# Fitting a nanobody to alkylmercury lyase

The starting design is a nanobody that rests all three of its binding loops (CDRs) on a loop-rich face of alkylmercury lyase from Granulosicoccus sp.

Target sequence: MLIQLLVFEGCPMAEPARENLKEALTTCGIDTFEEIDILDSKSPEELRGWGSPTILVNGQDISGHKKGGGVSCRIYNMPGGVPDVQSIVNSLRNNAQ

Starting nanobody: QVQLVETGGGLVQPGGSLKLSCAASGSTSSIIMEGWYRQAPGKQRELVATMSKDGGTYSEDSVKGRFTISRDNAKNTVYLQMNSLKPEDTAVYYCNAFDLGYDRRHYWGQGTQVTVSS

All structures and outcomes are computed rather than measured, with each effect drawn from comparing how predicted interfaces score. Numbering runs sequentially along each chain, not by an antibody scheme, and residues belong to the nanobody unless marked as the target's.

In CDR1, Ile32 lies against target Phe8, and Met33 against target Pro12, Cys73 and Ile75. In CDR2, Thr50 meets target Pro12, Ser52 meets target Ile75, and Tyr58 spans target Met13, Ile75 and Gly80. Framework Lys64 hydrogen-bonds to the backbone of target Pro79.

In CDR3, Phe98 covers target Phe8 and Gly10, while Leu100 reaches target Leu39 and Val71. Arg104 and His106 hydrogen-bond to the target backbone at Leu39 and Gly10, respectively. Each round mutates the parent sequence, meaning the best design so far.

## CDR2 and the patch around target Met13

Round 1 changes Thr50 to Gly and Tyr58 to Lys, and scores far below the parent sequence. The nanobody can no longer be placed reliably on the target. Glycine removes the side chain that met target Pro12, and lysine replaces a broad ring with a flexible, charged chain, so either mutation could undermine the packing.

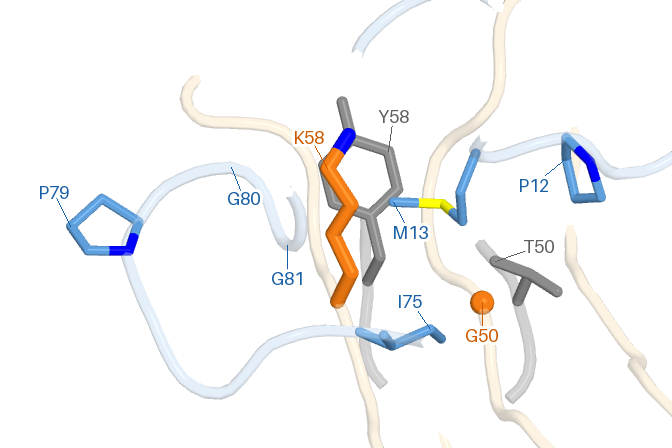
Tyr58 to Lys and Thr50 to Gly near target Pro12, Met13 and Ile75, with old side chains gray, new ones orange and target residues blue. The close-ups each come from a single predicted structure, whose polar contacts are dashed; the text counts only contacts that most of the models share.

Round 2, Thr50 to Ile with Arg104 to Lys, is computed to be favorable. Isoleucine keeps the contact with target Pro12 and extends to target Met13 and Ile75, nonpolar partners suited to a hydrocarbon side chain. Lys104 has no lasting contact, whereas arginine held target Leu39 but sat near the like charge of target Arg48. Better packing or less repulsion could explain the gain, and both mutations enter the parent sequence.

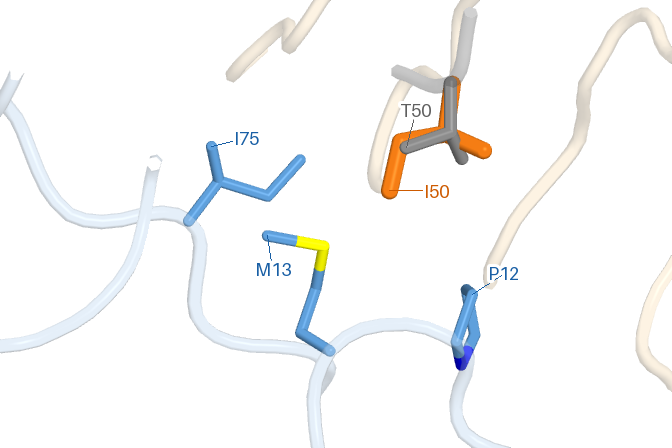
Thr50 to Ile beside target Pro12, Met13 and Ile75.

## The surfaces around target Phe8 and Ile75

In round 3, Phe98 to Leu scores above the parent sequence and is kept. The ring lay against target Phe8 and Leu39 in the parent; leucine touches target Phe8 and Cys73. Met33 and Ser52 pick up target Ile75, and Arg105 gains a hydrogen bond to the backbone of target Glu9, although Ile50 loses target Pro12. The smaller side chain may let the surrounding loops settle more comfortably.

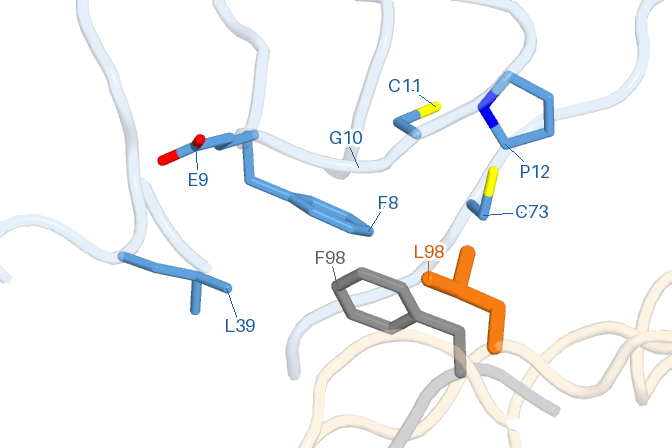
Phe98 to Leu among target Phe8, Gly10, Leu39 and Cys73.

Round 4 pairs Thr57 to Ile with Arg105 to Ser and is computed to be unfavorable. Position 57 only grazes target Ile75 with either side chain. Serine drops the hydrogen bond to target Glu9, probably for lack of reach, while Leu98 loses target Cys73 and Tyr58 loses target Gly81.

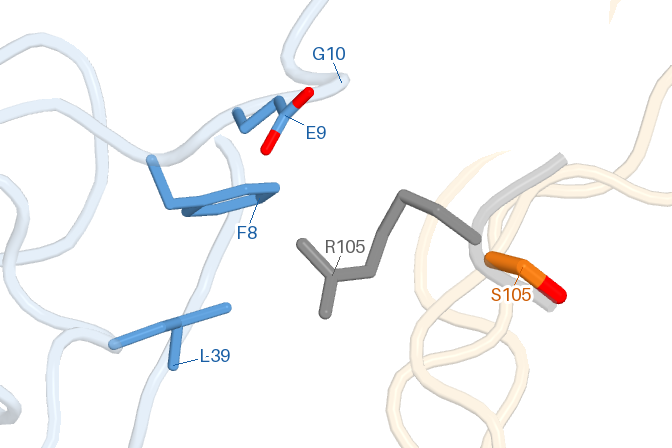
Arg105 to Ser near target Phe8 and Glu9.

With Ser52 to Leu and Leu100 to Phe, round 5 scores far below the parent sequence. The original residues touch target Ile75 and Val71, respectively, but the variant has no dependable bound arrangement. Both side chains grow, so crowding is plausible at either site.

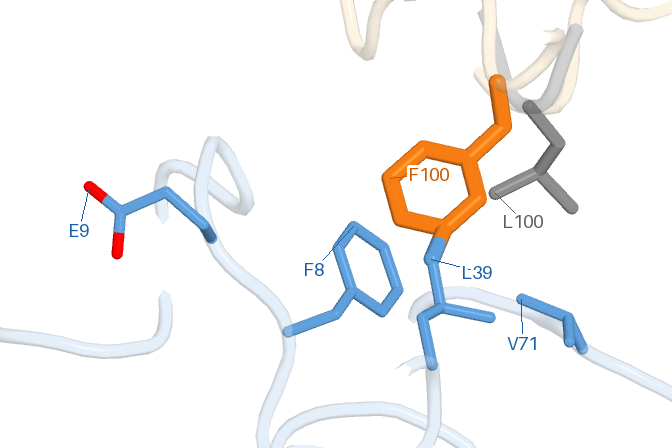
Leu100 to Phe beside target Phe8, Leu39 and Val71.

Round 6 makes Ile32 to Leu and Leu98 to Asp, a pair computed to be strongly unfavorable. In the parent sequence, both residues touch target Phe8, with Ile32 also on target Ser72 and Leu98 on target Cys73. The variant's placement is too uncertain to assign contacts. Putting a charge against this nonpolar surface is a likely cost, though the aspartate is not tested alone.

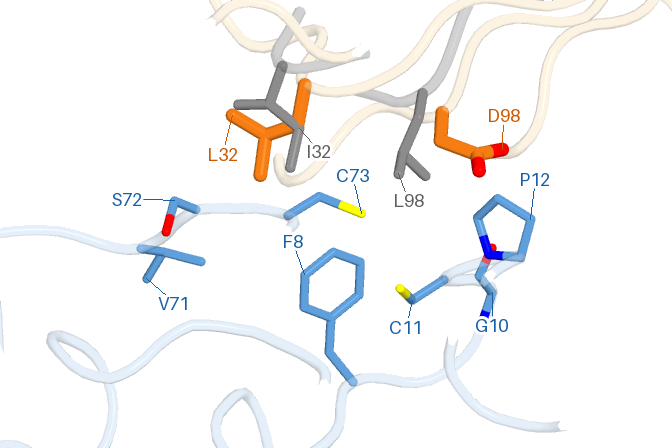
Ile32 to Leu and Leu98 to Asp around target Phe8, Ser72 and Cys73.

Thr57 to Met, in round 7, scores about level with the parent sequence and is not adopted. Methionine skims target Ile75 just as threonine does, so its length adds no real packing. The hydrogen bond from Arg105 to target Glu9 disappears without evident cost, a caution against explaining outcomes by that bond alone.

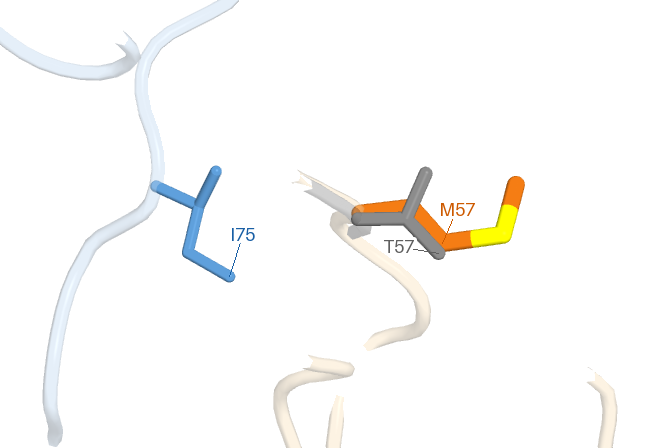
Thr57 to Met next to target Ile75.

Round 8 combines Leu98 to Gly with Leu100 to Val and scores far below the parent sequence. Valine keeps target Val71 and adds target Leu39, but glycine gives up target Phe8 and Cys73. Met33 also leaves target Ile75, and Arg105 loses its hydrogen bond. The added contact apparently cannot make up for these losses.

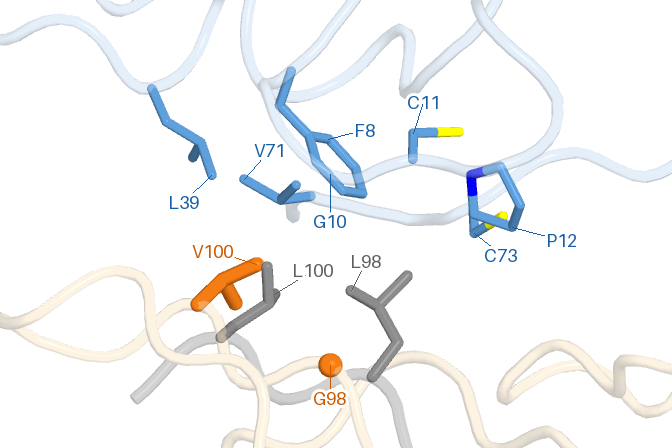
Leu100 to Val and Leu98 to Gly with target Phe8, Leu39, Val71 and Cys73.

In round 9, Leu98 to Phe with Leu100 to Met is computed to be unfavorable. Methionine reaches target Leu39 as well as Val71, while the restored ring holds target Phe8 but misses Cys73. The contacts that Met33 and Arg105 gained in round 3 vanish, consistent with leucine being the better fit at position 98.

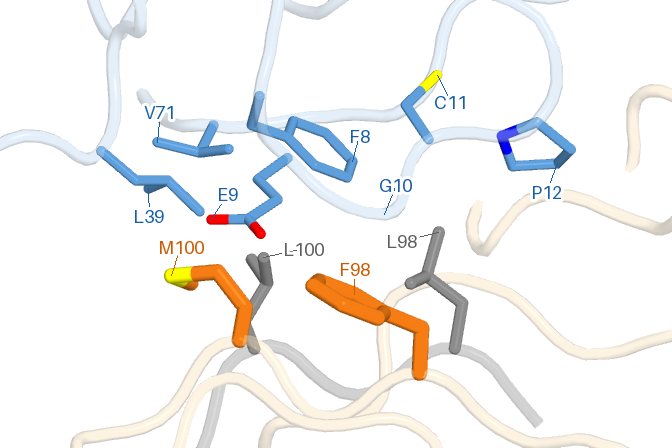
Leu98 to Phe and Leu100 to Met facing target Phe8, Leu39 and Val71.

## The target's Gly80 loop and the CDR3 contacts

Round 10 introduces Tyr58 to Trp and Leu98 to Thr, and scores below the parent sequence. Tryptophan keeps tyrosine's contacts with target Met13, Gly80 and Gly81 and adds hydrogen bonds to the target backbone at Pro79 and Gly80. Threonine retains target Phe8 but not Cys73, and Arg105 releases target Glu9. Poorer packing at 98 may mask a benefit at 58, but the effects cannot be separated.

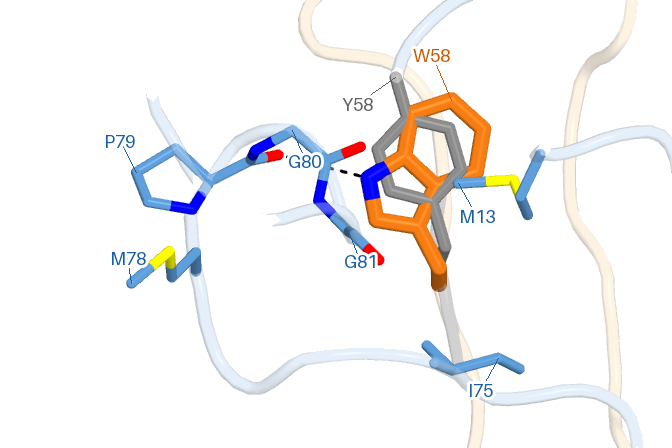
Tyr58 to Trp beside target Met13, Pro79, Gly80 and Gly81.

Leu98 to His and Leu100 to Phe, in round 11, are together computed to be strongly unfavorable. Histidine stays on target Phe8 but trades target Cys73 for Gly10, and phenylalanine reaches only target Val71, as leucine did. Met33 and Ser52 both lose target Ile75, suggesting that the rings in CDR3 disturb how the other loops sit.

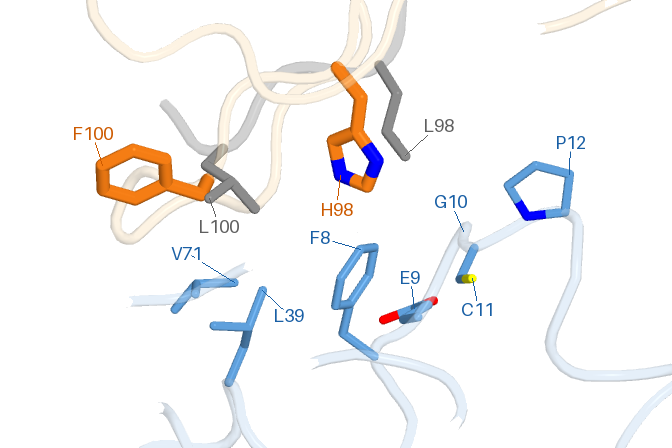
Leu98 to His and Leu100 to Phe near target Phe8, Gly10 and Val71.

Round 12 changes only Tyr58 to Arg, which scores below the parent sequence. Arginine still touches target Met13 but leaves target Gly80 and Gly81. Glycines expose their backbone, and a broad aromatic ring probably covers it better than a charged chain does.

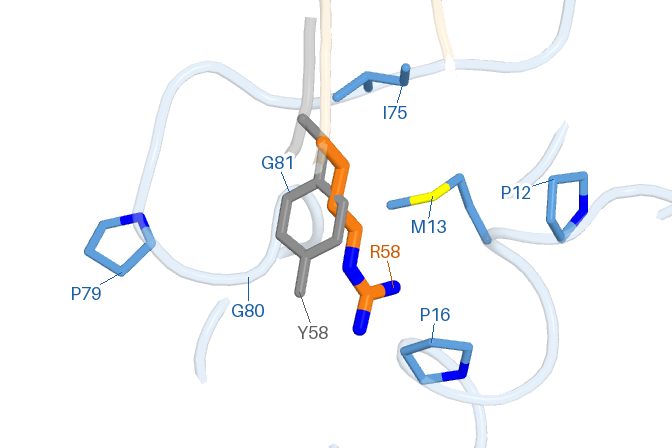
Tyr58 to Arg with target Met13, Gly80 and Gly81.

In round 13, Met51 to His plus Arg105 to Gln is computed to be unfavorable. Position 51 loses its faint contact with target Ile75. Glutamine merely brushes target Glu9 and Leu39 in place of arginine's hydrogen bond, and Leu98 slips off target Cys73. Either mutation may contribute.

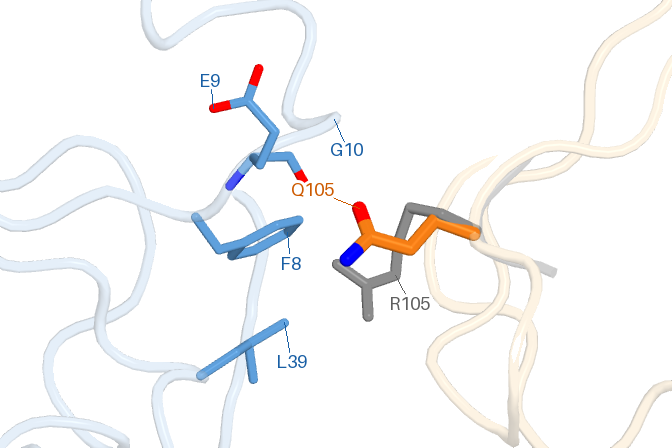
Arg105 to Gln near target Glu9 and Leu39.

## CDR1 and CDR3 around target Phe8 and Val71

Round 14, Ile32 to Val with Leu100 to Thr, scores above the parent sequence, and both mutations are carried forward. Ile32 lay against target Phe8 and Ser72, whereas valine only grazes target Phe8, Val71 and Cys73. Threonine broadens position 100's contact from target Val71 to include Phe8 and Leu39. Leu98 adds target Gly10, although Tyr58 loses target Gly81. Together, the smaller side chains may let CDR3 sit closer.

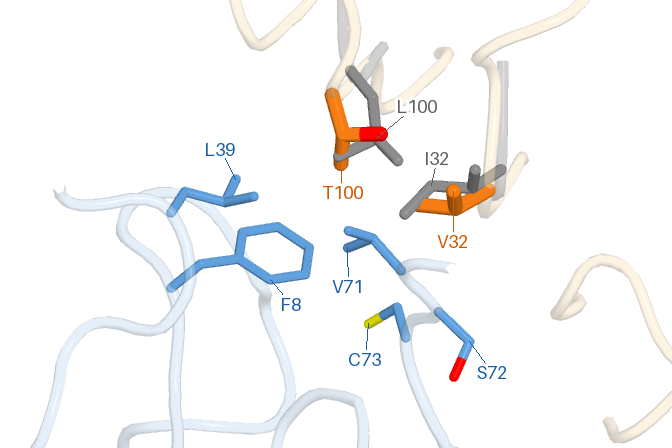
Leu100 to Thr and Ile32 to Val around target Phe8, Leu39 and Val71.

For round 15, Val32 to Asn and Thr57 to Pro score far below the new parent sequence. No trustworthy placement emerges, and the light contacts of the old residues do not explain so large a drop. Proline may distort CDR2, or asparagine may be too polar for its surroundings.

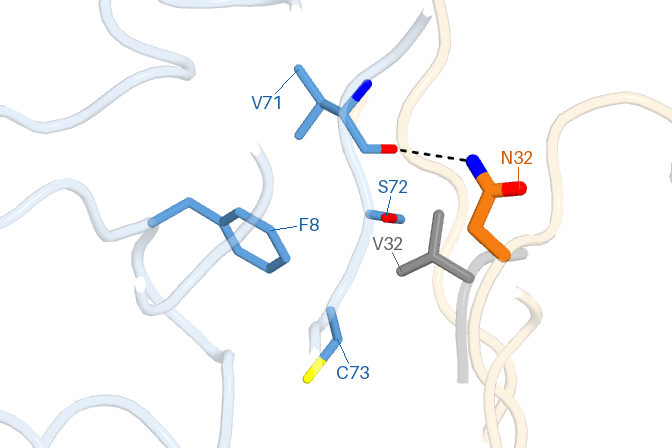
Val32 to Asn beside target Phe8, Val71 and Cys73.

Round 16 tests Arg105 to Ala alone, and it is computed to be unfavorable. Arginine now lies against target Phe8 as well as bonding to the backbone of target Glu9, and alanine does neither. Leu98 loses target Cys73, as in rounds 4 and 13, so arginine may also help seat CDR3.

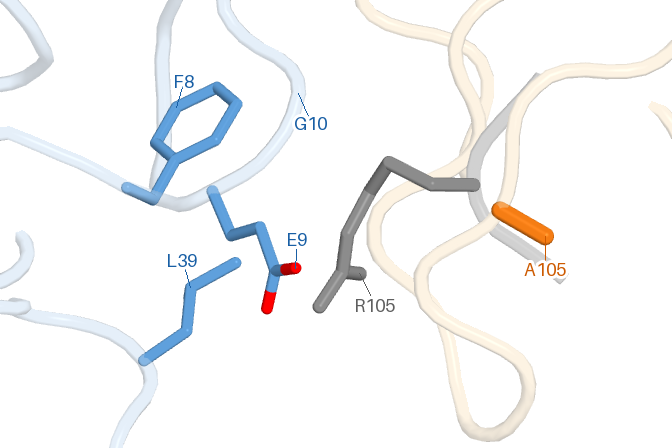
Arg105 to Ala near target Phe8 and Glu9.

Met51 to Asp with Arg105 to Tyr, in round 17, scores far below the parent sequence. Tyrosine contacts target Leu39 instead of Phe8 and Glu9, and aspartate loses methionine's light touch on target Ile75. A new hydrogen bond from Ser52 to the backbone of target Cys73 does not compensate. Both the missing arginine and the new charge at 51 are plausible costs.

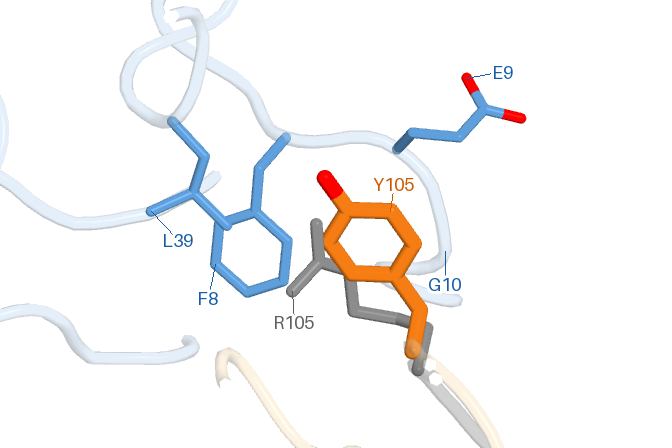
Arg105 to Tyr with target Phe8, Glu9 and Leu39.

## Position 50 and target Pro12

Round 18 returns Ile50 to Thr and is computed to be strongly unfavorable. Isoleucine bridges target Pro12, Met13 and Ile75 in the parent sequence, while the threonine variant has no well-defined position on the target. This isolates one mutation from round 2 and suggests that the larger, fully nonpolar side chain anchors CDR2.

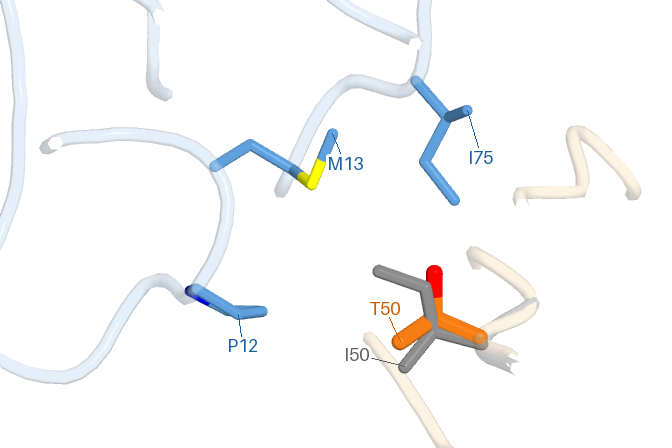
Ile50 to Thr beside target Pro12, Met13 and Ile75, with the variant laid onto the parent's pose.

## The whole interface

The best design carries Ile32 to Val, Thr50 to Ile, Phe98 to Leu, Leu100 to Thr and Arg104 to Lys. It scores far above the start, and its interface is predicted with moderate confidence.

Final nanobody: QVQLVETGGGLVQPGGSLKLSCAASGSTSSIVMEGWYRQAPGKQRELVAIMSKDGGTYSEDSVKGRFTISRDNAKNTVYLQMNSLKPEDTAVYYCNALDTGYDKRHYWGQGTQVTVSS

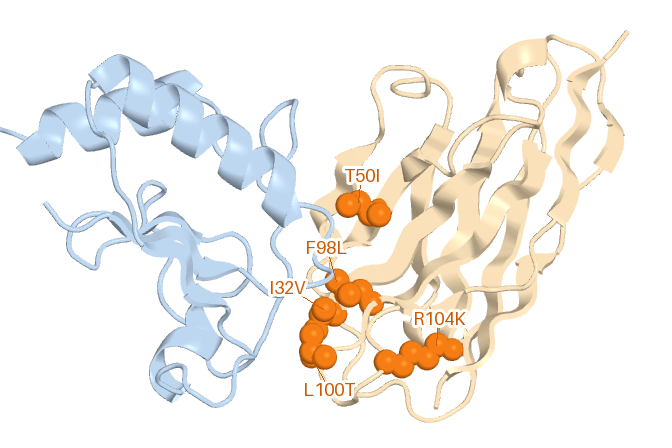
The final complex, with the target pale blue, the nanobody pale orange and side chains that differ from the start as orange spheres.

The predictions favor well-fitted nonpolar side chains on two patches. Ile50 covers target Pro12, Met13 and Ile75, with Met33 and Ser52 alongside, while Leu98 covers target Phe8, Gly10 and Cys73. Leucine outscores phenylalanine at 98, and every pair of mutations placing glycine or a polar residue there falls short. The compact Val32 and Thr100 are favored as a pair.

Around these patches, the predictions favor an aromatic ring at 58 against the target's Gly80 loop and arginine at 105 reaching target Phe8 and Glu9. Lys64 and His106 add hydrogen bonds to the target backbone, though neither is varied.

The changes to avoid, as modelled, are a smaller or more polar residue at 50, a positive charge at 58 and removal of Arg105. Paired mutations also argue, less firmly, against extra bulk at 52 or 100, polar replacements for Met51 and proline at 57.